The binder covered a patch of small ribosomal subunit protein bS6 from Bacillota where a helix rich in charged side chains lay beside a largely hydrophobic stretch of strand, with the connecting loop and part of a second helix nearby.

Target sequence: MRAYETMLVLKADLEEAARDAAIEKYEGVVAKEGGTVLPTTKLGKRRLAYEINKNREGFYALLNFEANTTTPAELERLLKIDENVLRYLTTVKEQ

The binder was a nanobody, which started as: QLQLVESGGGLVQAGGSMRLSCAASGFKGDVWMGWHRQAPGKQRELVAKIYSRGTYIDDSVKGRFTISRDNTKNTVYLQMNSLKVEDTAVYYCAAIVFEDDNLYKYWGQGTQVTVSS

In silico complex, binder last:
């Protein structure tokens, strides 16, 4: 088990309920893989450094979790095919 | 039978406090619980969620609301302090259950909270 953070950037025009559902979906992926989900940090809407798919803003959320080393790959597999996800980055926490 | 039963709602004056309870029964395994609310003419929004370790509180109520769990009673509480008229809504308990590689979300019946000025 290692500590990870996944930065998730969603389309800014999603309604709050849809953003919350997307976060819950990916928290669920971690749990399905046997991981422990910690509270997700909602960072809010922020201007993107550059345009992504005609979006100039994104809704940023930071998923915090502890999981096996295989869980980030499965999480990112699903993130890359989600049309509502503009960007993602998973980082291992040094401990 | 899977059930979520909310209680504790009602009428309260602005500045007052109220504690909502959500009793869960029939659930097995990991259950994530939280509180949502729906004001008239608005969409249902997440207010607070409790994780295995730690809690999430929405910024709109941070510092005023807290969420807690009594694992021995399988009950989640929402303590609401310094209530404002804009907190008026139907408050729903939600449970997220992971079964058979699927994620299921269950809702309680809702409890009305009315904050009068």
């Amino acid at each position: 088990m290692r500590a990870y953070e996944t930065m998730l950037v969603l389309k800014a025009d999603l309604e709050e309920a849809a953003r919350d559902a997307a976060i819950e979906k990916y928290e669920g992926v971690v749990a399905k893989e046997g991981g422990t989900v910690l509270p997700t940090t909602k960072l809010g809407k922020r201007r993107l450094a550059y345009e992504i798919n005609k979006n100039r803003e994104g809704f940023y959320a930071l998923l915090n979790f502890e999981a096996n080393t295989t869980t980030p790959a499965e999480l990112e597999r699903l993130l890359k095919i989600d049309e509502n996800v503009l960007r993602y980055l998973t980082t291992v926490k040094e401990q | 039978q899977l059930q979520l039963v909310e209680s504790g709602g009602g009428l309260v004056q602005a500045g007052g406090s109220m504690r909502l309870s959500c009793a869960a029964s029939g659930f097995k395994g990991d259950v994530w619980m939280g509180w949502h609310r729906q004001a008239p003419g608005k969409q249902r929004e997440l207010v607070a969620k409790i994780y295995s370790r730690g809690t999430y509180i929405d910024d709109s109520v941070k510092g005023r609301f807290t969420i807690s769990r009594d694992n021995t009673k399988n009950t989640v509480y929402l303590q609401m302090n310094s209530l404002k008229v804009e907190d008026t809504a139907v408050y729903y308990c939600a449970a997220i259950v992971f079964e058979d590689d699927n994620l299921y979300k269950y809702w309680g019946q809702g409890t009305q909270v009315t904050v009068s000025s």

Residues are numbered sequentially along each chain, not by an antibody scheme. All structures and outcomes here were computed, and none was measured at the bench. Each round applied replacements to the working design, the best one up to that point.

Round 1, Tyr51Asn/Tyr56Arg in the binder's CDR2, ranked worse than the starting design. Two aromatic rings gave way to an amide and a positive charge, but neither design could be placed reliably on the target, so contacts offered no explanation.

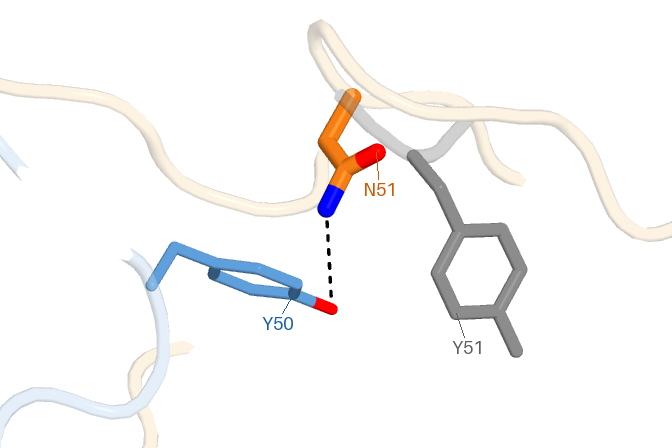
Tyr51Asn near target Tyr50, with the old binder laid onto the new pose, the old side chain gray, the new one orange and the target residue blue. Dashes in these pictures mark polar contacts in a single prediction; the description keeps to bonds found in a majority of the models.

Round 2 combined Tyr51Leu/Thr55Tyr/Phe98Arg across CDR2 and CDR3, and computed binding went down. The placement remained uncertain, and the starting sequence stayed as the working design.

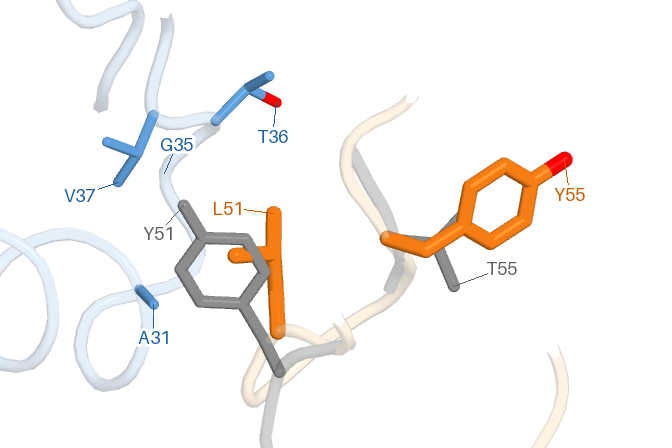
Tyr51Leu/Thr55Tyr with target Ala31, Gly35, Thr36 and Val37, the old binder laid onto the new pose.

Ser52Thr in CDR2, round 3, scored above the start and became the working design. The binder now had a defined position, although Thr52 made no steady contact with the target. Its branched side chain may have helped indirectly by restricting the loop's shape.

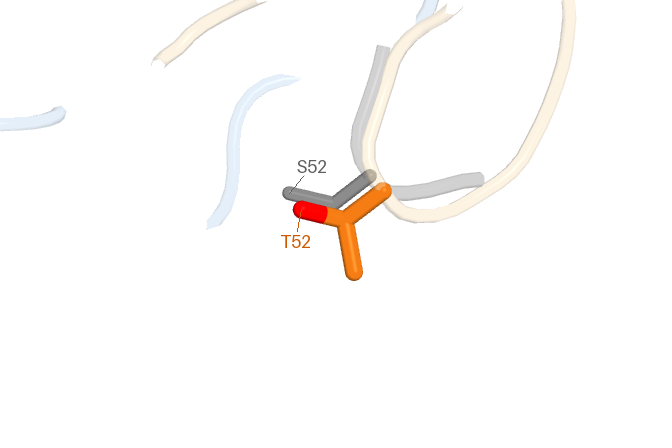
Ser52Thr, with no target residue close enough to be drawn.

In round 4, Trp32Val/Tyr56Lys ranked far worse. Trp32 in CDR1 had rested against target Glu24 and hydrogen-bonded to target Glu27, while binder Tyr56 had grazed target Thr40 and Lys42. The variant had no dependable placement, and this round could not separate the two replacements.

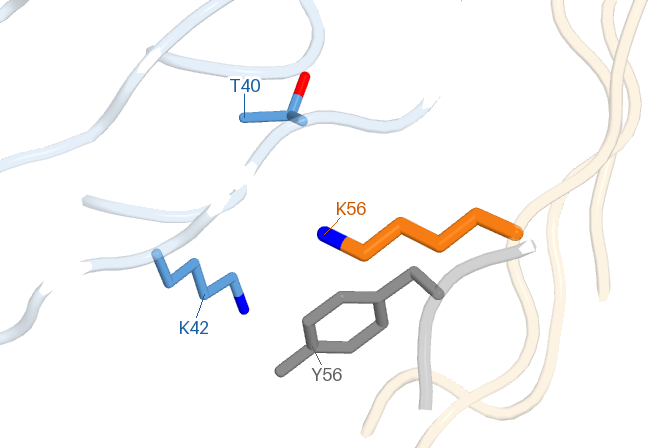
Tyr56Lys beside target Thr40 and Lys42.

Round 5 brought Tyr51Ile/Thr55Glu, and computed binding went down sharply. Binder Tyr51 had bridged helix and strand, hydrogen-bonding to target Glu27 and lying against that residue, Val37, Leu38 and Pro39. Binder Thr55 had only brushed Pro39. Losing the ring was a plausible reason the binder no longer settled, though the new charge could have contributed.

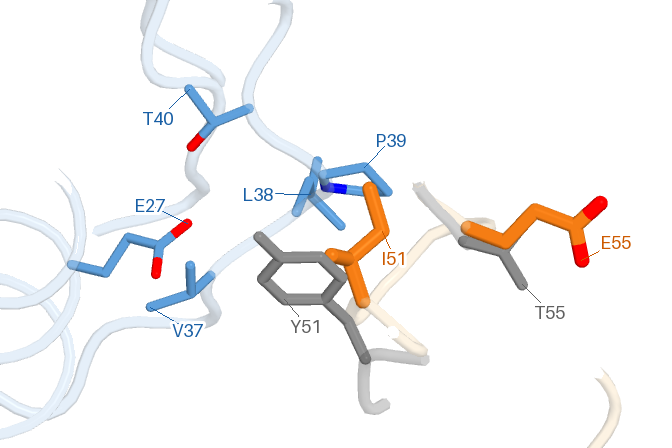
Tyr51Ile/Thr55Glu laid onto the earlier pose, with target Glu27 and Val37 through Thr40.

Tyr51Phe/Leu103Asn, in round 6, scored far below the working design. Phenylalanine kept the ring but lacked the hydroxyl for bonding to target Glu27, and asparagine put a polar group where CDR3's Leu103 had covered target Gly28. Either could have left the placement uncertain.

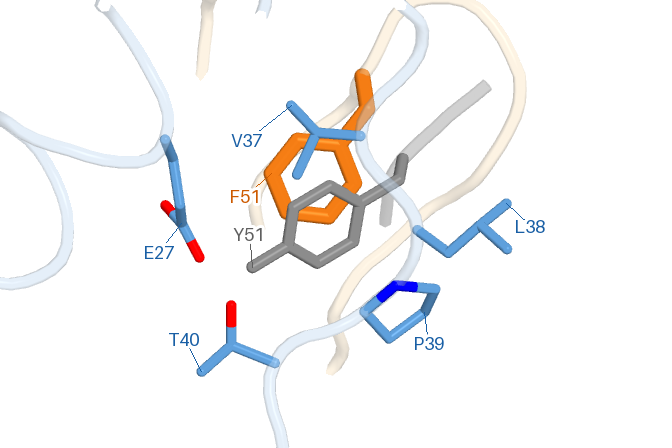
Tyr51Phe with target Glu27 and Val37 through Thr40.

With Gly54Ile/Lys105His in round 7, computed binding went far down. Gly54 in CDR2 had lightly touched target Pro39, and Lys105 in CDR3 had formed a salt bridge with target Glu24. No clear pose emerged, perhaps because isoleucine strained the loop or because mostly neutral histidine could not sustain the charge pair.

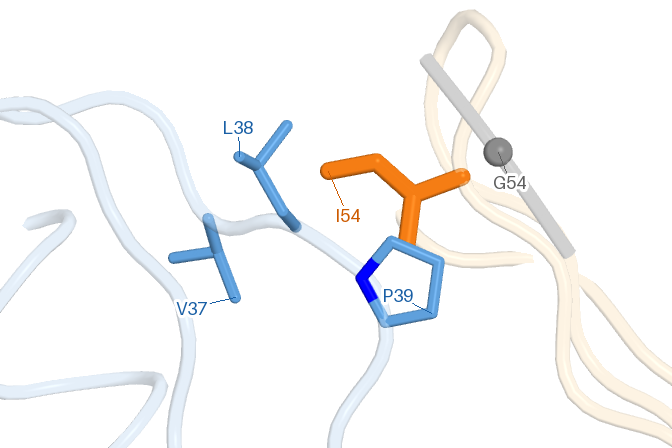
Gly54Ile laid onto the earlier pose, near target Val37, Leu38 and Pro39.

Round 8, Trp32Arg/Lys105Arg, ranked worse. Arginines might have suited target Glu24 and Glu27, the acidic pair that the old side chains had contacted, yet the variant could not be positioned with confidence. Complementary charge alone was apparently insufficient.

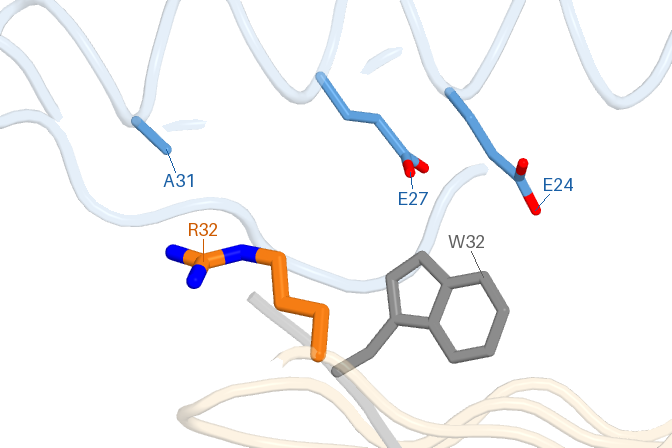
Trp32Arg with target Glu24, Glu27 and Ala31.

Tyr51Met stood alone in round 9 and scored far below the working design. This one replacement was enough to unsettle the pose. Flexible methionine presumably could not reproduce tyrosine's flat contact with target Val37, Leu38 and Pro39, or its hydrogen bond to Glu27.

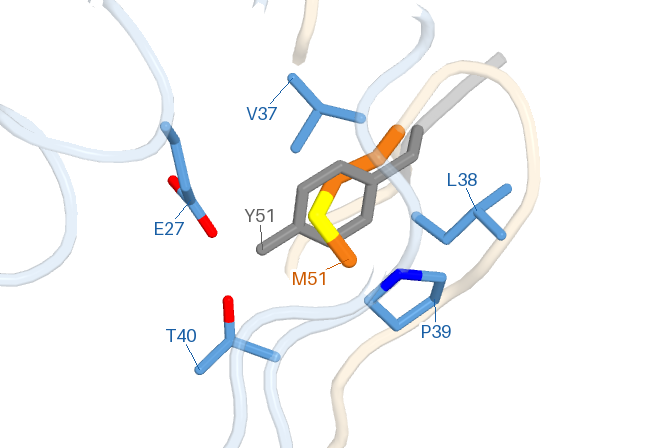
Tyr51Met laid onto the earlier pose, with target Glu27 and Val37 through Thr40.

Round 10 paired Gly54His/Ile96Val and ranked far worse. The old residues had only skimmed the target, Gly54 at Pro39 and CDR3's Ile96 at Glu24, so lost contacts hardly explained the uncertain placement. As in round 7, the loop may have needed glycine's small size or backbone freedom.

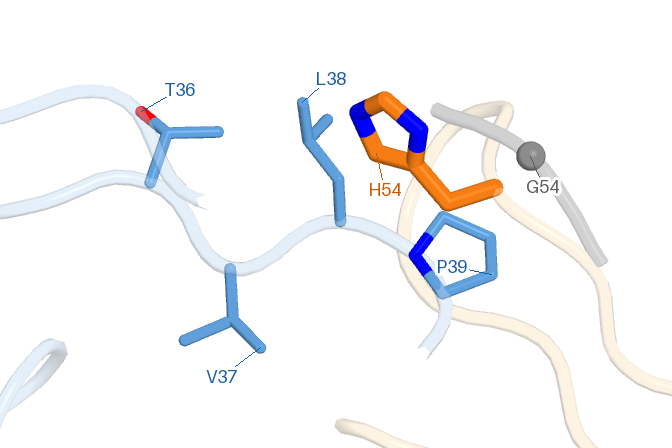
Gly54His laid onto the earlier pose, beside target Thr36 through Pro39.

Round 11 took Tyr56Lys by itself, and computed binding went down steeply. Tyrosine's contact with target Thr40 and Lys42 had been slight, but the variant had no reliable pose, possibly because the new lysine was repelled by Lys42. This replacement alone could therefore have accounted for round 4.

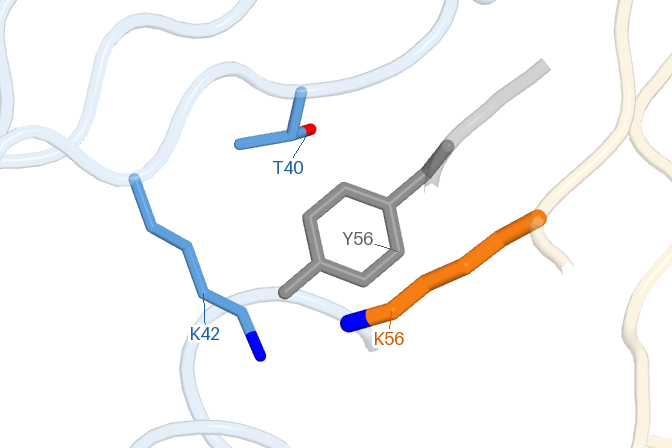
Tyr56Lys near target Thr40 and Lys42.

Ile96Val/Phe98Val/Tyr104His, all in CDR3, ranked far better in round 12 and was carried forward. Val96 sat against target Glu24, which isoleucine had only grazed, and Val98 reached target Ala31 as well as Lys32, phenylalanine's old partner. Binder position 104 had no steady contact before or after.

Elsewhere, binder Gln43 and Tyr56 gained hydrogen bonds to target Glu15 and Lys42 respectively, and binder Leu46 met target Asp20. Smaller side chains may have let the nanobody sit closer to the helix, but no single replacement could be credited.

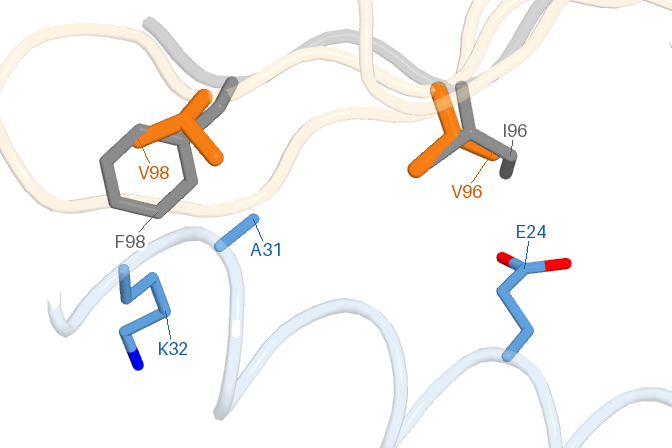
Ile96Val/Phe98Val with target Glu24, Ala31 and Lys32.

Round 13, Trp32Lys/Tyr51Arg/Val96Gln, scored far below the new working design. It removed both rings that hydrogen-bonded to target Glu27, along with the valine against target Glu24. No convincing pose remained, suggesting that long polar side chains were poor substitutes for that packing, even near acidic residues.

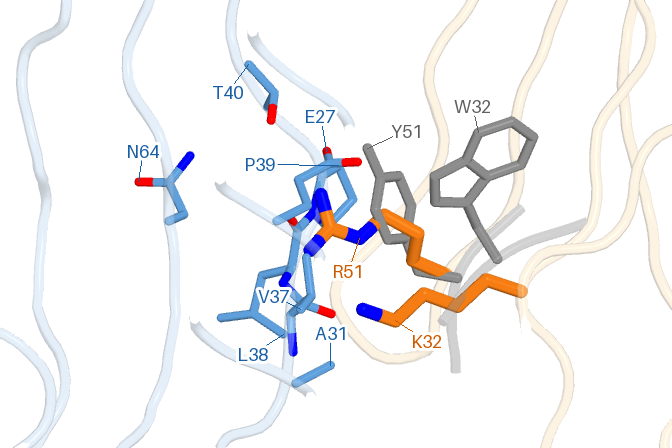
Trp32Lys/Tyr51Arg laid onto the earlier pose, with target residues including Glu27, Ala31, Val37 and Pro39.

After Gly54Pro/Asp101Glu in round 14, computed binding went down heavily. Binder Gly54 and CDR3's Asp101 had made only glancing contacts, with target Pro39 and Lys32 respectively. The loss of a clear pose again fitted a need for glycine, since proline constrains the backbone, but the longer acid could not be excluded.

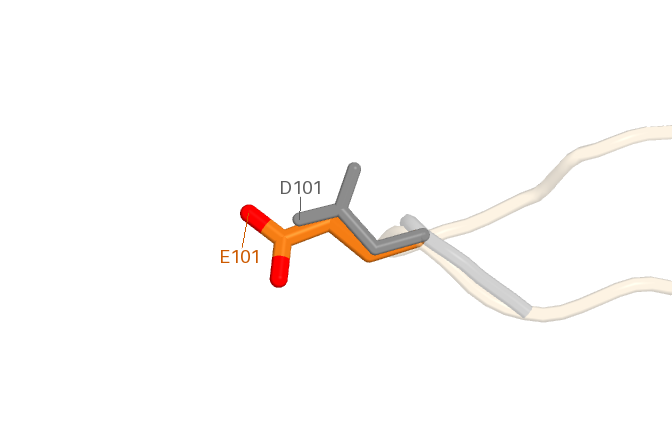
Asp101Glu laid onto the earlier pose, with no target residue near enough to be drawn.

In round 15, Thr52Ala/Arg53Ser ranked far worse. Arg53 in CDR2 had lain along target Leu38 and formed a salt bridge with target Glu66, and short, neutral serine was suited to neither role. Alanine also removed the threonine that had helped in round 3, so either change might have cost the binder its placement.

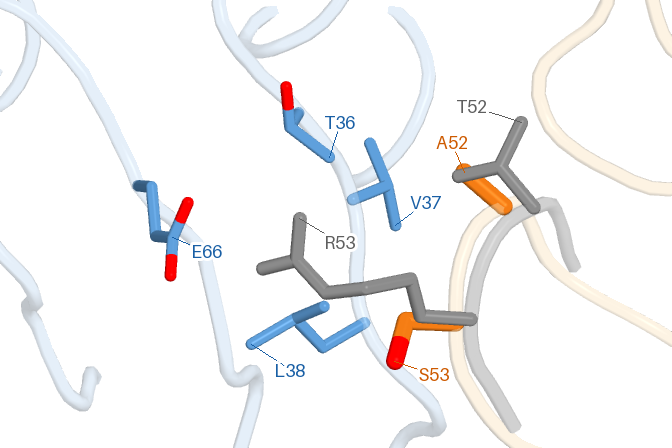
Thr52Ala/Arg53Ser with target Thr36, Val37, Leu38 and Glu66.

Round 16 introduced Asp30Asn/Trp32Val in CDR1; computed binding went up, and both were kept. Asn30 hydrogen-bonded to the backbone of target Gly35, whereas aspartate had made no steady contact. Val32 rested on target Val37, giving up tryptophan's contacts with Glu24 and Glu27.

The pose shifted, bringing binder Thr52 against target Thr36 and Val37, with hydrogen bonds to the Val37 backbone. Binder Val31 left Val37, binder Gln43 lost its bond to target Glu15, and binder Glu45 moved away from the like charge of target Glu16. Closer pairing with the strand may have outweighed the losses, though neither replacement was isolated.

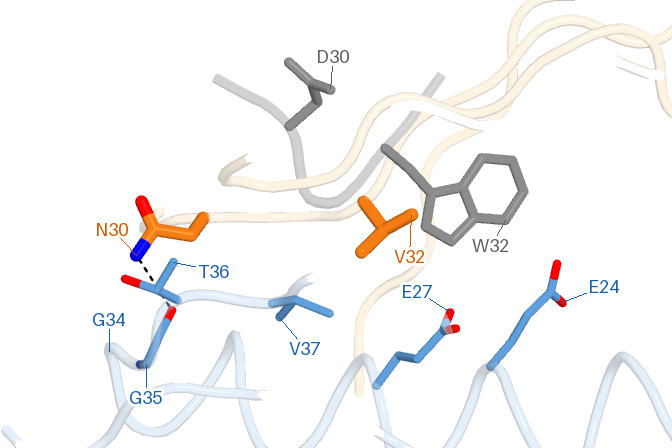
Asp30Asn/Trp32Val with target Glu24, Glu27 and Gly34 through Val37.

This design was the best overall, carrying Asp30Asn/Trp32Val/Ser52Thr/Ile96Val/Phe98Val/Tyr104His. It ranked far better than the start, and its interface was predicted with confidence.

Final sequence: QLQLVESGGGLVQAGGSMRLSCAASGFKGNVVMGWHRQAPGKQRELVAKIYTRGTYIDDSVKGRFTISRDNTKNTVYLQMNSLKVEDTAVYYCAAVVVEDDNLHKYWGQGTQVTVSS

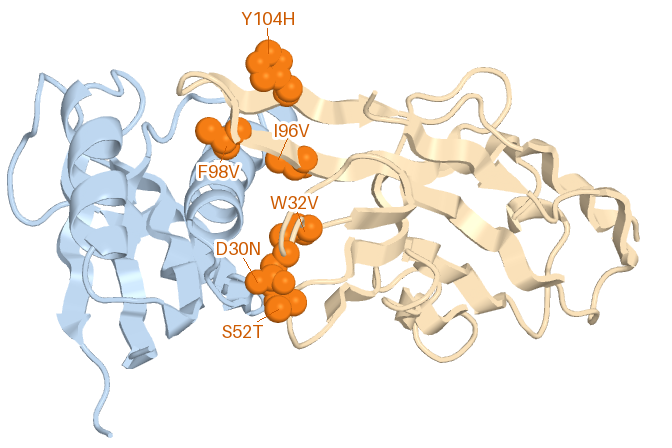
The final complex, with the target pale blue, the binder pale orange and side chains that differ from the start as orange spheres.

Along the target's strand, the predictions favored backbone pairing supported by hydrophobic contact. Binder Thr52 and Arg53 both made backbone hydrogen bonds with target Val37, Tyr51 covered target Val37 through Pro39, and Arg53 had the length and charge to reach target Glu66. Beside them, a neutral amide at binder position 30 and a small hydrophobic residue at 32 were favored together.

On the helices, the preferred binder had compact aliphatic side chains bordered by complementary charges. Its Val96, Val98 and Leu103 covered the target face running from Ala21 to Lys32. Binder Lys49, Lys105 and Asp101 formed salt bridges with target Glu27, Glu24 and Arg77 respectively, although Asp101 also lay near the like charge of target Glu74.

The predictions most clearly disfavored methionine in place of binder Tyr51 and lysine in place of Tyr56. Combined replacements also argued, less directly, against other substitutes for Tyr51, a positive charge at position 32, or the loss of Arg53, Gly54 or Lys105. Overall, they favored a CDR2 with threonine at 52 and its tyrosines, arginine and glycine intact, accompanied by smaller side chains in CDR1 and CDR3.